# Designing a minibinder for a Parvimonas chemotaxis protein

The target is a chemotaxis protein from Parvimonas, possibly just one domain of it.

Target sequence: MKKKILALVFTCILLAGCSNSQKEKELQTKVEQLEEKNKELEDTIKKLEESQKKYERLSKINKYVEDFTAKYTKSTMFAVATFNDETNSFNIQLLEQAASDVSRMIGYKNNGKVNKNVLDLWETEITGTAIEASNNLKNINVTVKILQPLDKTKTIVEVKDGNVIKDIMK

Starting binder, 71 residues: MSEELKKLARRFDELAGELLEQGYFGWPAYYKKMMANPEAKKKAEEMARIIKEAKRLIEEEEEELERRRRR

Backbone model:
Amino acid sequence: MKKKILALVFTCILLAGCSNSQKEKELQTKVEQLEEKNKELEDTIKKLEESQKKYERLSKINKYVEDFTAKYTKSTMFAVATFNDETNSFNIQLLEQAASDVSRMIGYKNNGKVNKNVLDLWETEITGTAIEASNNLKNINVTVKILQPLDKTKTIVEVKDGNVIKDIMK
Amino acid sequence: MSEELKKLARRFDELAGELLEQGYFGWPAYYKKMMANPEAKKKAEEMARIIKEAKRLIEEEEEELERRRRR
Repeated sequence: MKKKILALVFTCILLAGCSNSQKEKELQTKVEQLEEKNKELEDTIKKLEESQKKYERLSKINKYVEDFTAKYTKSTMFAVATFNDETNSFNIQLLEQAASDVSRMIGYKNNGKVNKNVLDLWETEITGTAIEASNNLKNINVTVKILQPLDKTKTIVEVKDGNVIKDIMK
Repeated sequence: MSEELKKLARRFDELAGELLEQGYFGWPAYYKKMMANPEAKKKAEEMARIIKEAKRLIEEEEEELERRRRR
């Protein structure tokens, strides 16, 4: 009698254990699927946040291109600005008389004939314009570059985050 | 380019250099400041006259070349 009862009890435990084990395996599978889905959602959120940061950065840059155009291009024909996304550079091309005067200043430098008025103009109007642009584009990984008037592949002033990193007059 | 145009270009360049050395940059952007200084004003007005005369000579030369091509 005692052995038959133990056999029945063991059979019931095995059947109950099997049922519980199968339910536990289904729950574990569901937990794993939810964890994978959560990781996919986290990755998607990161990509969206990165895209939003890119959009906000380009929006700031495009806004300042418009402001620069209003101040320095349309009213004075001093300079025009473009943004190069491949080089992360805000490129300032001098126009008309500003281009001629800067070319003349570079010539004075090369011939050792730079006077105080020319140095002061370069600092206030050339380097100062680049610093102003850099301060408006601060902390968004943009280098402001003033292009050489006679060779647009070269720069005469470079400023990043308000710091002058190149100035051919100095 | 004609000899008269070359003479105007040299005079324009001389005046622009003199204004630059006096502290006037990017001539159109400094126009009000130049007009407030009698010496700078004279130079700026002469440069404006040089531009008008150069444009007149260029137009005259283009019209002459067009007449010769039509013959």

The site is mostly helical, including target residues Q97, D101, R104, Y108, L121 and E125, with T76, F78 and N115 in loops. No binder here has been made or tested; all structures and outcomes are computed.

Each round mutates the baseline, the best binder so far.

## Round 1: G26→T, Y30→F

Problem: What consequence do G26→T and Y30→F have for binding?

Solution: Predicted binding strengthens. Loop residue T26 keeps glycine's backbone hydrogen bond to target D101 and adds bonds to Q97 and D101, plausibly through its hydroxyl. In helix 2, F30 still touches target E125 but loses tyrosine's hydrogen bond. Both mutations carry forward, their contributions unseparated.

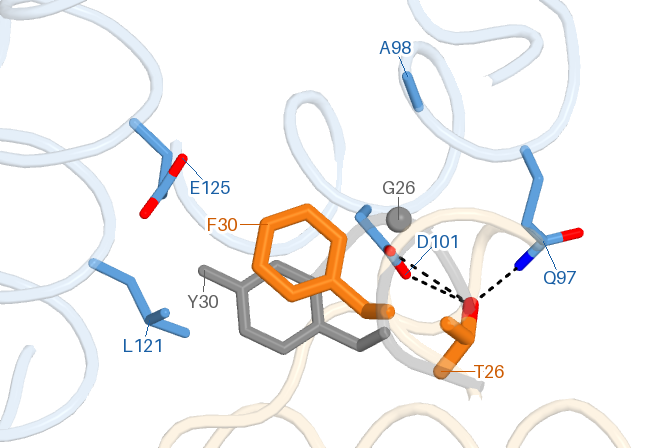
G26→T and Y30→F near target Q97, D101 and E125, with old side chains gray, new ones orange and target residues blue. These views use one predicted model apiece and draw its polar contacts as dashes; the text goes by what most predictions agree on, which may be fewer bonds.

## Round 2: D13→Y, L20→V

Problem: Is this helix 1 variant an improvement over the baseline?

Solution: No, it is a predicted step backward. Y13 replaces a salt bridge to target R104 with a backbone hydrogen bond. The shorter V20 keeps target M105 but trades R104 for D101, and the binder shifts. Loosening the hold on R104 may be the cost.

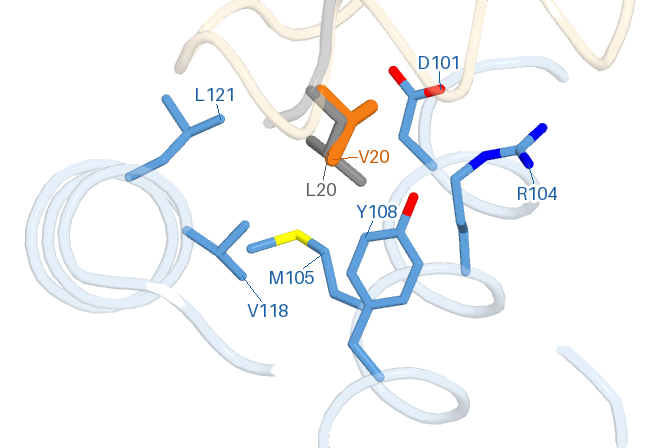
L20→V near target D101, R104 and M105.

## Round 3: F12→R, L20→K, F25→E

Problem: If we introduce these mutations, should we expect improvement?

Solution: No, expect a large decline. The variant cannot be placed reliably. In the baseline, F12 only grazes target Q97, but L20 meets M105 and loop residue F25 covers M105, L121 and I126. Charges probably suit this greasy patch poorly.

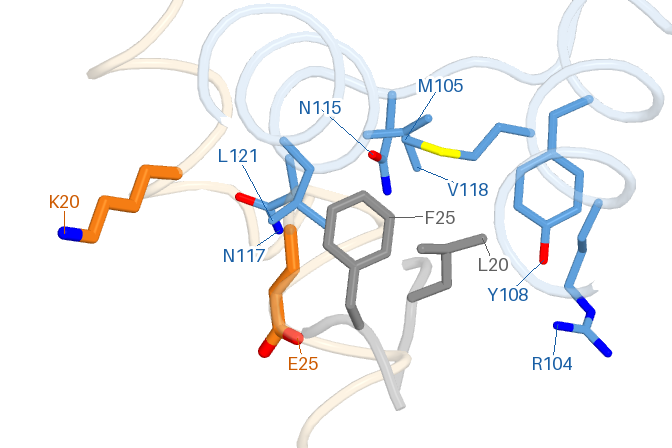
F25→E and L20→K, laid onto the baseline pose, near target R104, M105 and L121.

## Round 4: E21→D, F25→Y, A29→E

Problem: Do these mutations improve complementarity at the interface?

Solution: No, predicted binding worsens greatly, leaving the pose uncertain. Shortening E21 in helix 1 could break its hydrogen bond to target Y108. Y25 brings a hydroxyl to the greasy patch, and E29 puts charge where alanine meets target T76. Any could be responsible.

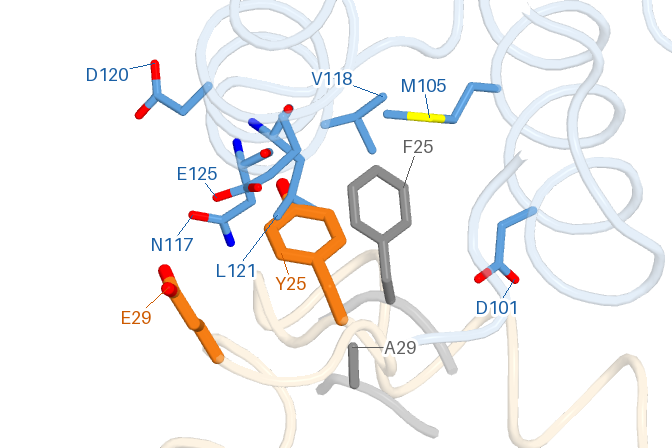
F25→Y and A29→E, laid onto the baseline pose, with target M105, L121 and E125.

## Round 5: A16→Q, W27→T, I51→G

Problem: What do these mutations do to binding?

Solution: Binding is predicted to strengthen. In helix 1, where alanine hardly reaches target R104, Q16's longer amide side chain hydrogen-bonds to S100 and D101. Loop residue T27 keeps target Q97 and A98 but releases F78, which binder F25 picks up. Position 51, in helix 3, has no lasting contact either way. The new bonds may explain the gain, though no mutation is isolated. All three carry forward.

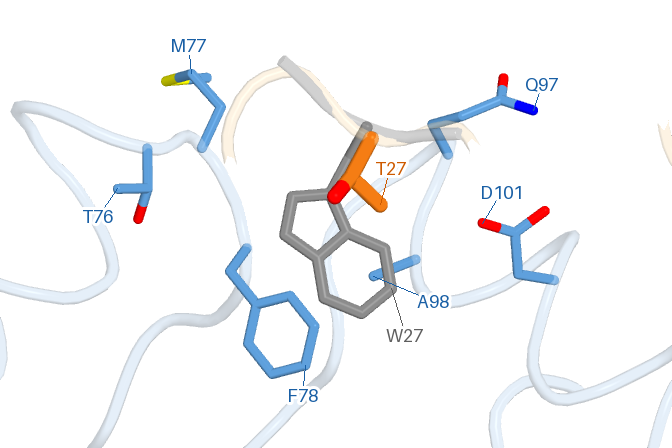
W27→T near target F78, Q97 and A98.

## Round 6: Q16→K, E21→N, F30→L

Problem: Does this variant improve on the baseline?

Solution: No, it is a large predicted step backward. K16 trades bonds to target S100 and D101 for one to Q97, and lies against the like-charged R104. N21 keeps backbone bonds to target N115 and N117 but loses Y108. L30 leaves target L121 and E125. These losses plausibly add up.

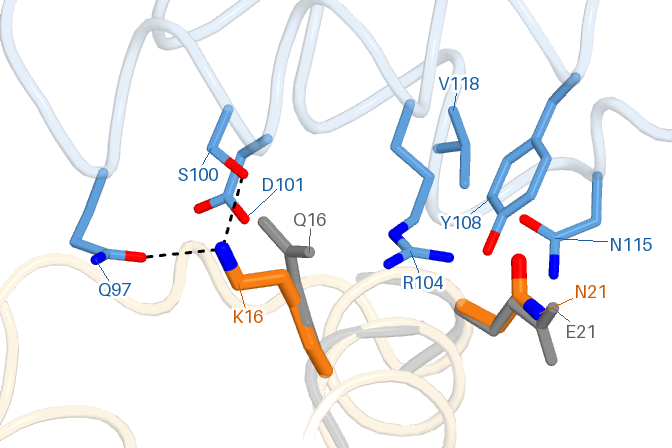
E21→N and Q16→K near target D101, R104 and Y108.

## Round 7: Q16→V, F30→Y

Problem: Should we expect this pair to improve the binder?

Solution: No, expect a decline. V16 rests against target R104, but its nonpolar side chain cannot bond to S100 or D101. Y30 regains the hydrogen bond to target E125. Meanwhile, binder D13 loses its backbone bond to R104, and binder E21 its bond to Y108. The losses apparently dominate.

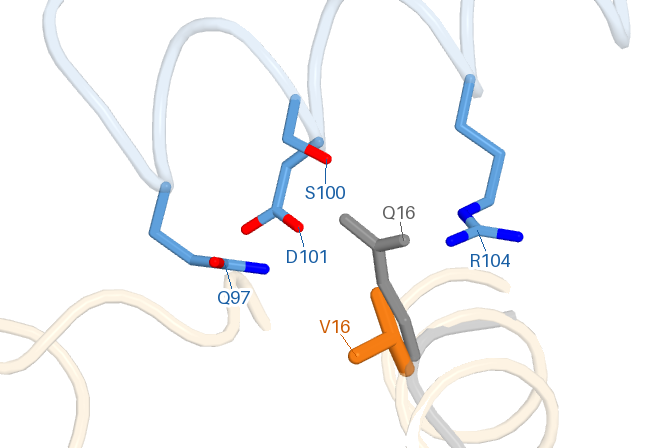
Q16→V near target S100, D101 and R104.

## Round 8: Q16→L, G23→A, T26→D

Problem: Do these mutations make the interface more complementary?

Solution: No, modelled binding worsens sharply, with no dependable pose. L16 lacks glutamine's bonding groups, and D26 would put negative charge beside target D101, both plausible liabilities. A23 adds a methyl where the loop skims target N117 and L121.

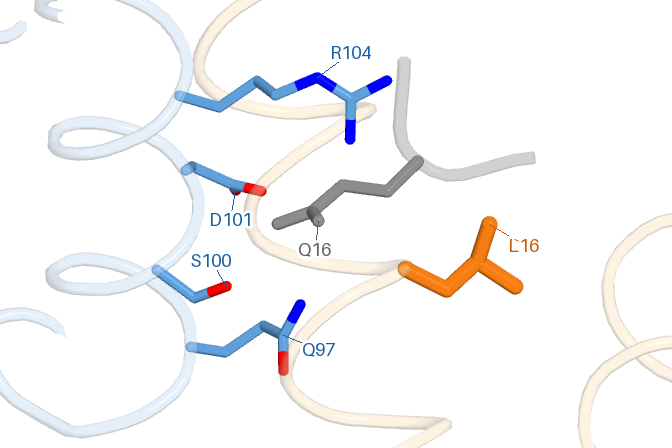
Q16→L, laid onto the baseline pose, near target S100, D101 and R104.

## Round 9: F25→S, A29→N, M47→L

Problem: How do these mutations affect binding?

Solution: Predicted binding becomes much weaker, and the placement is unreliable. Small, polar serine probably cannot replace F25 against target F78, M105 and L121. N29 also changes the residue facing target T76, while M47, in helix 3, only brushes Q97 in the baseline.

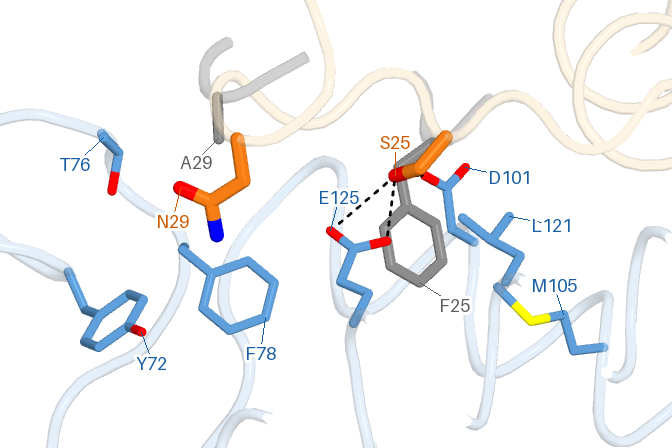
F25→S and A29→N with target T76, F78, M105 and L121.

## Round 10: T26→S, F30→Y

Problem: Is this variant better than the baseline?

Solution: No, it is a predicted setback. S26 keeps its bonds to target D101 but loses Q97; threonine's methyl may help orient the hydroxyl. Y30 again bonds to target E125 without rescuing the variant, and may itself contribute to the decline.

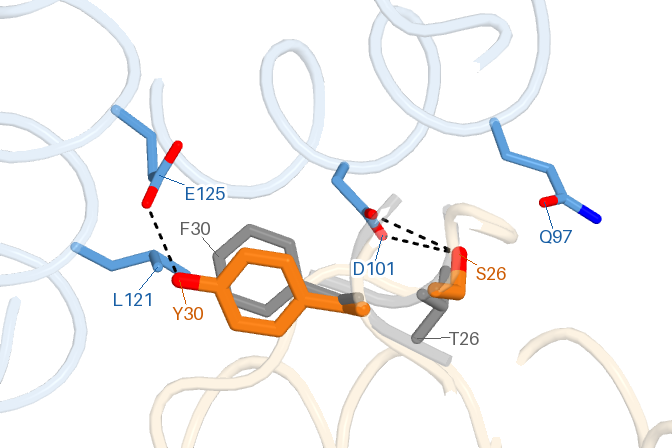
T26→S and F30→Y near target Q97, D101 and E125.

## Round 11: T26→V

Problem: If we introduce T26→V, should we expect improvement?

Solution: No, expect a steep decline. Valine has threonine's shape, with a methyl replacing the hydroxyl. Only the backbone bond to target D101 survives, and a new contact between binder P28 and target T76 does not compensate. This lone mutation strongly suggests that the hydroxyl matters.

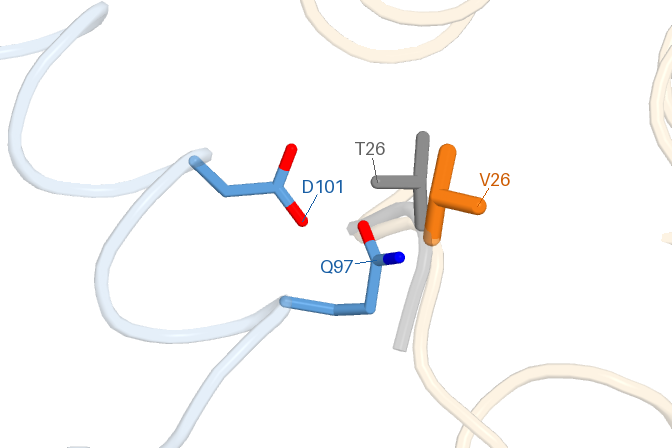
T26→V near target Q97 and D101.

## Round 12: E60→K

Problem: Does E60→K improve complementarity?

Solution: No, predicted binding is essentially unchanged. Neither side chain at this helix 3 position keeps contact with the target, which likely makes the charge reversal harmless. The baseline stays.

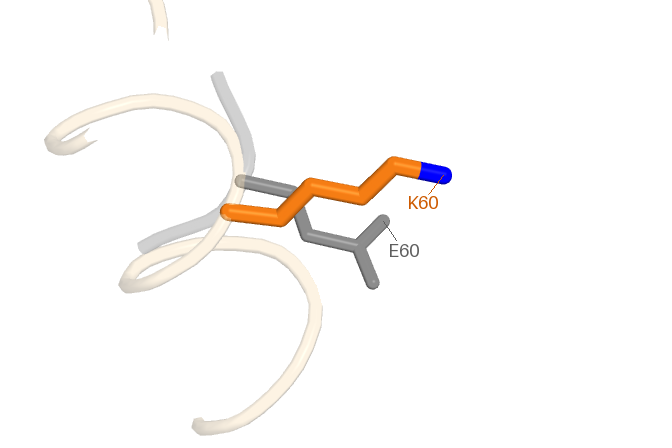
E60→K, with no target residue close enough to draw.

## Round 13: F12→L, Q16→E, T27→I

Problem: What consequence do these mutations have for binding?

Solution: Little or none is predicted. E16 exchanges bonds to target S100 and D101 for a bond to Q97 and a salt bridge with R104, apparently a fair trade, although binder D13 loses its backbone bond. I27 keeps target Q97 and A98, and L12 gives up only a marginal contact. The baseline stays.

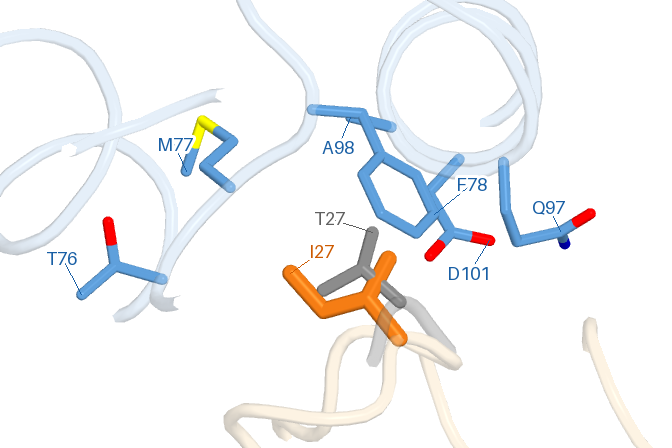
T27→I near target F78, Q97 and A98.

## Round 14: F25→M

Problem: Is the F25→M variant an improvement?

Solution: Yes, a predicted improvement. M25 keeps target F78, D101, L121 and E125, gains A98, and loses V102, M105 and I126. Binder L20 also loses M105. These contacts do not explain the gain, though a flexible hydrophobic chain may fit more comfortably than a rigid ring. The mutation carries forward.

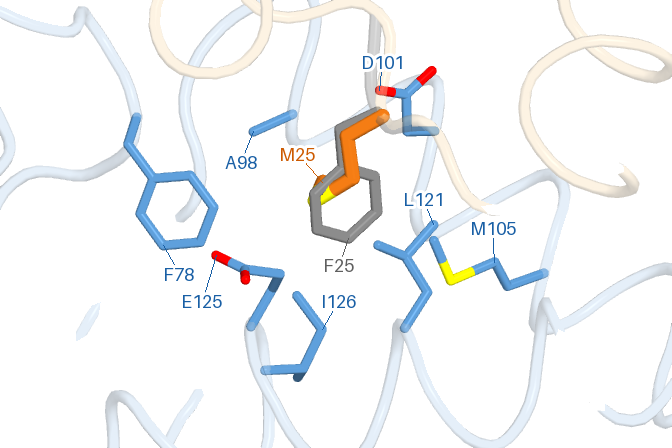
F25→M near target F78, A98, M105 and L121.

## Round 15: K7→R, Q22→A, M34→I

Problem: Should we expect a better binder from these mutations?

Solution: No, expect no meaningful change. Positions 7 (helix 1) and 34 (helix 2) stay clear of the target, and position 22 (helix 1) only grazes target N117 with either side chain. The baseline stays.

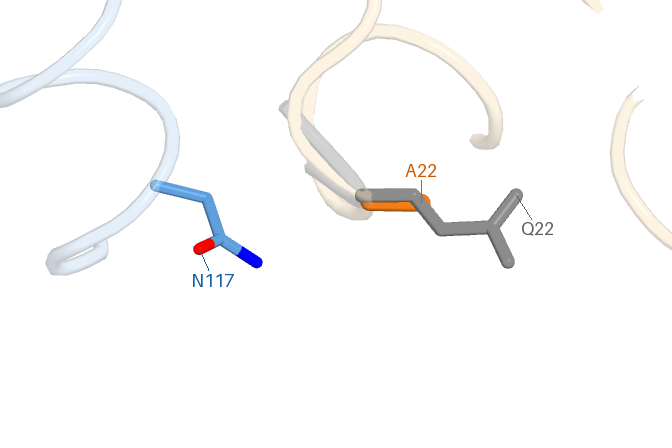
Q22→A near target N117.

## Round 16: Q22→A

Problem: Does Q22→A alone improve the fit?

Solution: No, modelled binding is about the same. The faint contact with target N117 persists, suggesting that glutamine's amide contributes little. The baseline stays.

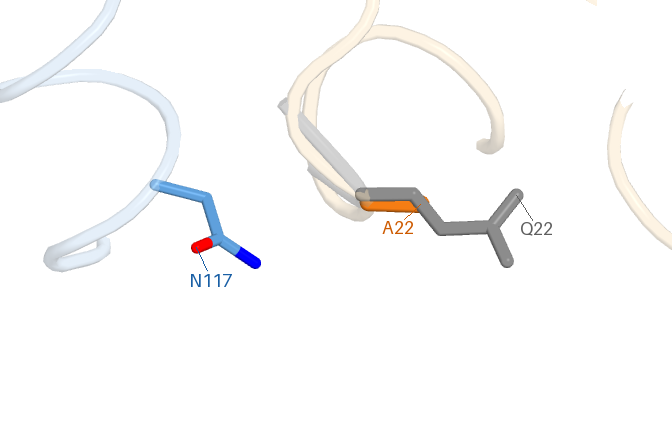
Q22→A beside target N117.

## What the target wants

The best design comes from round 14 and carries A16→Q, F25→M, G26→T, W27→T, Y30→F and I51→G. It is predicted to bind far better than the start, with a confidently modelled interface.

Final binder: MSEELKKLARRFDELQGELLEQGYMTTPAFYKKMMANPEAKKKAEEMARIGKEAKRLIEEEEEELERRRRR

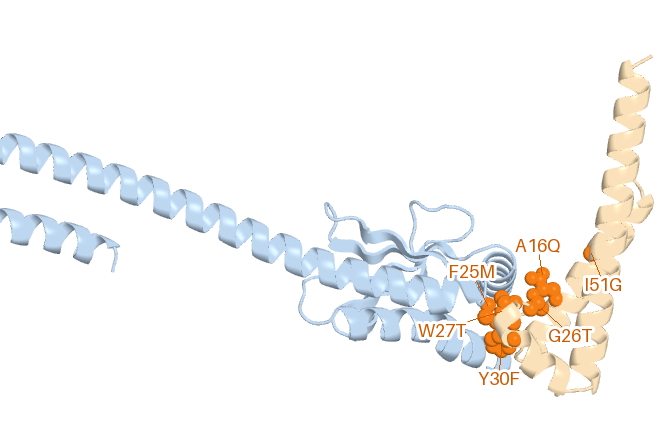
The final complex, with the target pale blue, the binder pale orange and side chains that differ from the start as orange spheres.

The predictions most clearly favor two binder loop residues: threonine at 26, bonding to target Q97 and D101, and a sizeable hydrophobic residue at 25, preferably methionine, against F78 and L121.

Other preferences rest on combined mutations. Along helix 1, they favor D13 and L20 against target R104, glutamine or glutamate at 16 for polar bonds, and E21 reaching Y108. In helix 2, they favor keeping the small A29 against target T76 and the aromatic F30 against L121 and E125. Position 27 accepts threonine or isoleucine, while 7, 22, 34 and 60 appear tolerant.

The predictions argue against removing the hydroxyl at 26 and, less directly, against acid at 26, polar or charged groups at 25, lysine or nonpolar residues at 16, and shorter side chains at 20 and 21.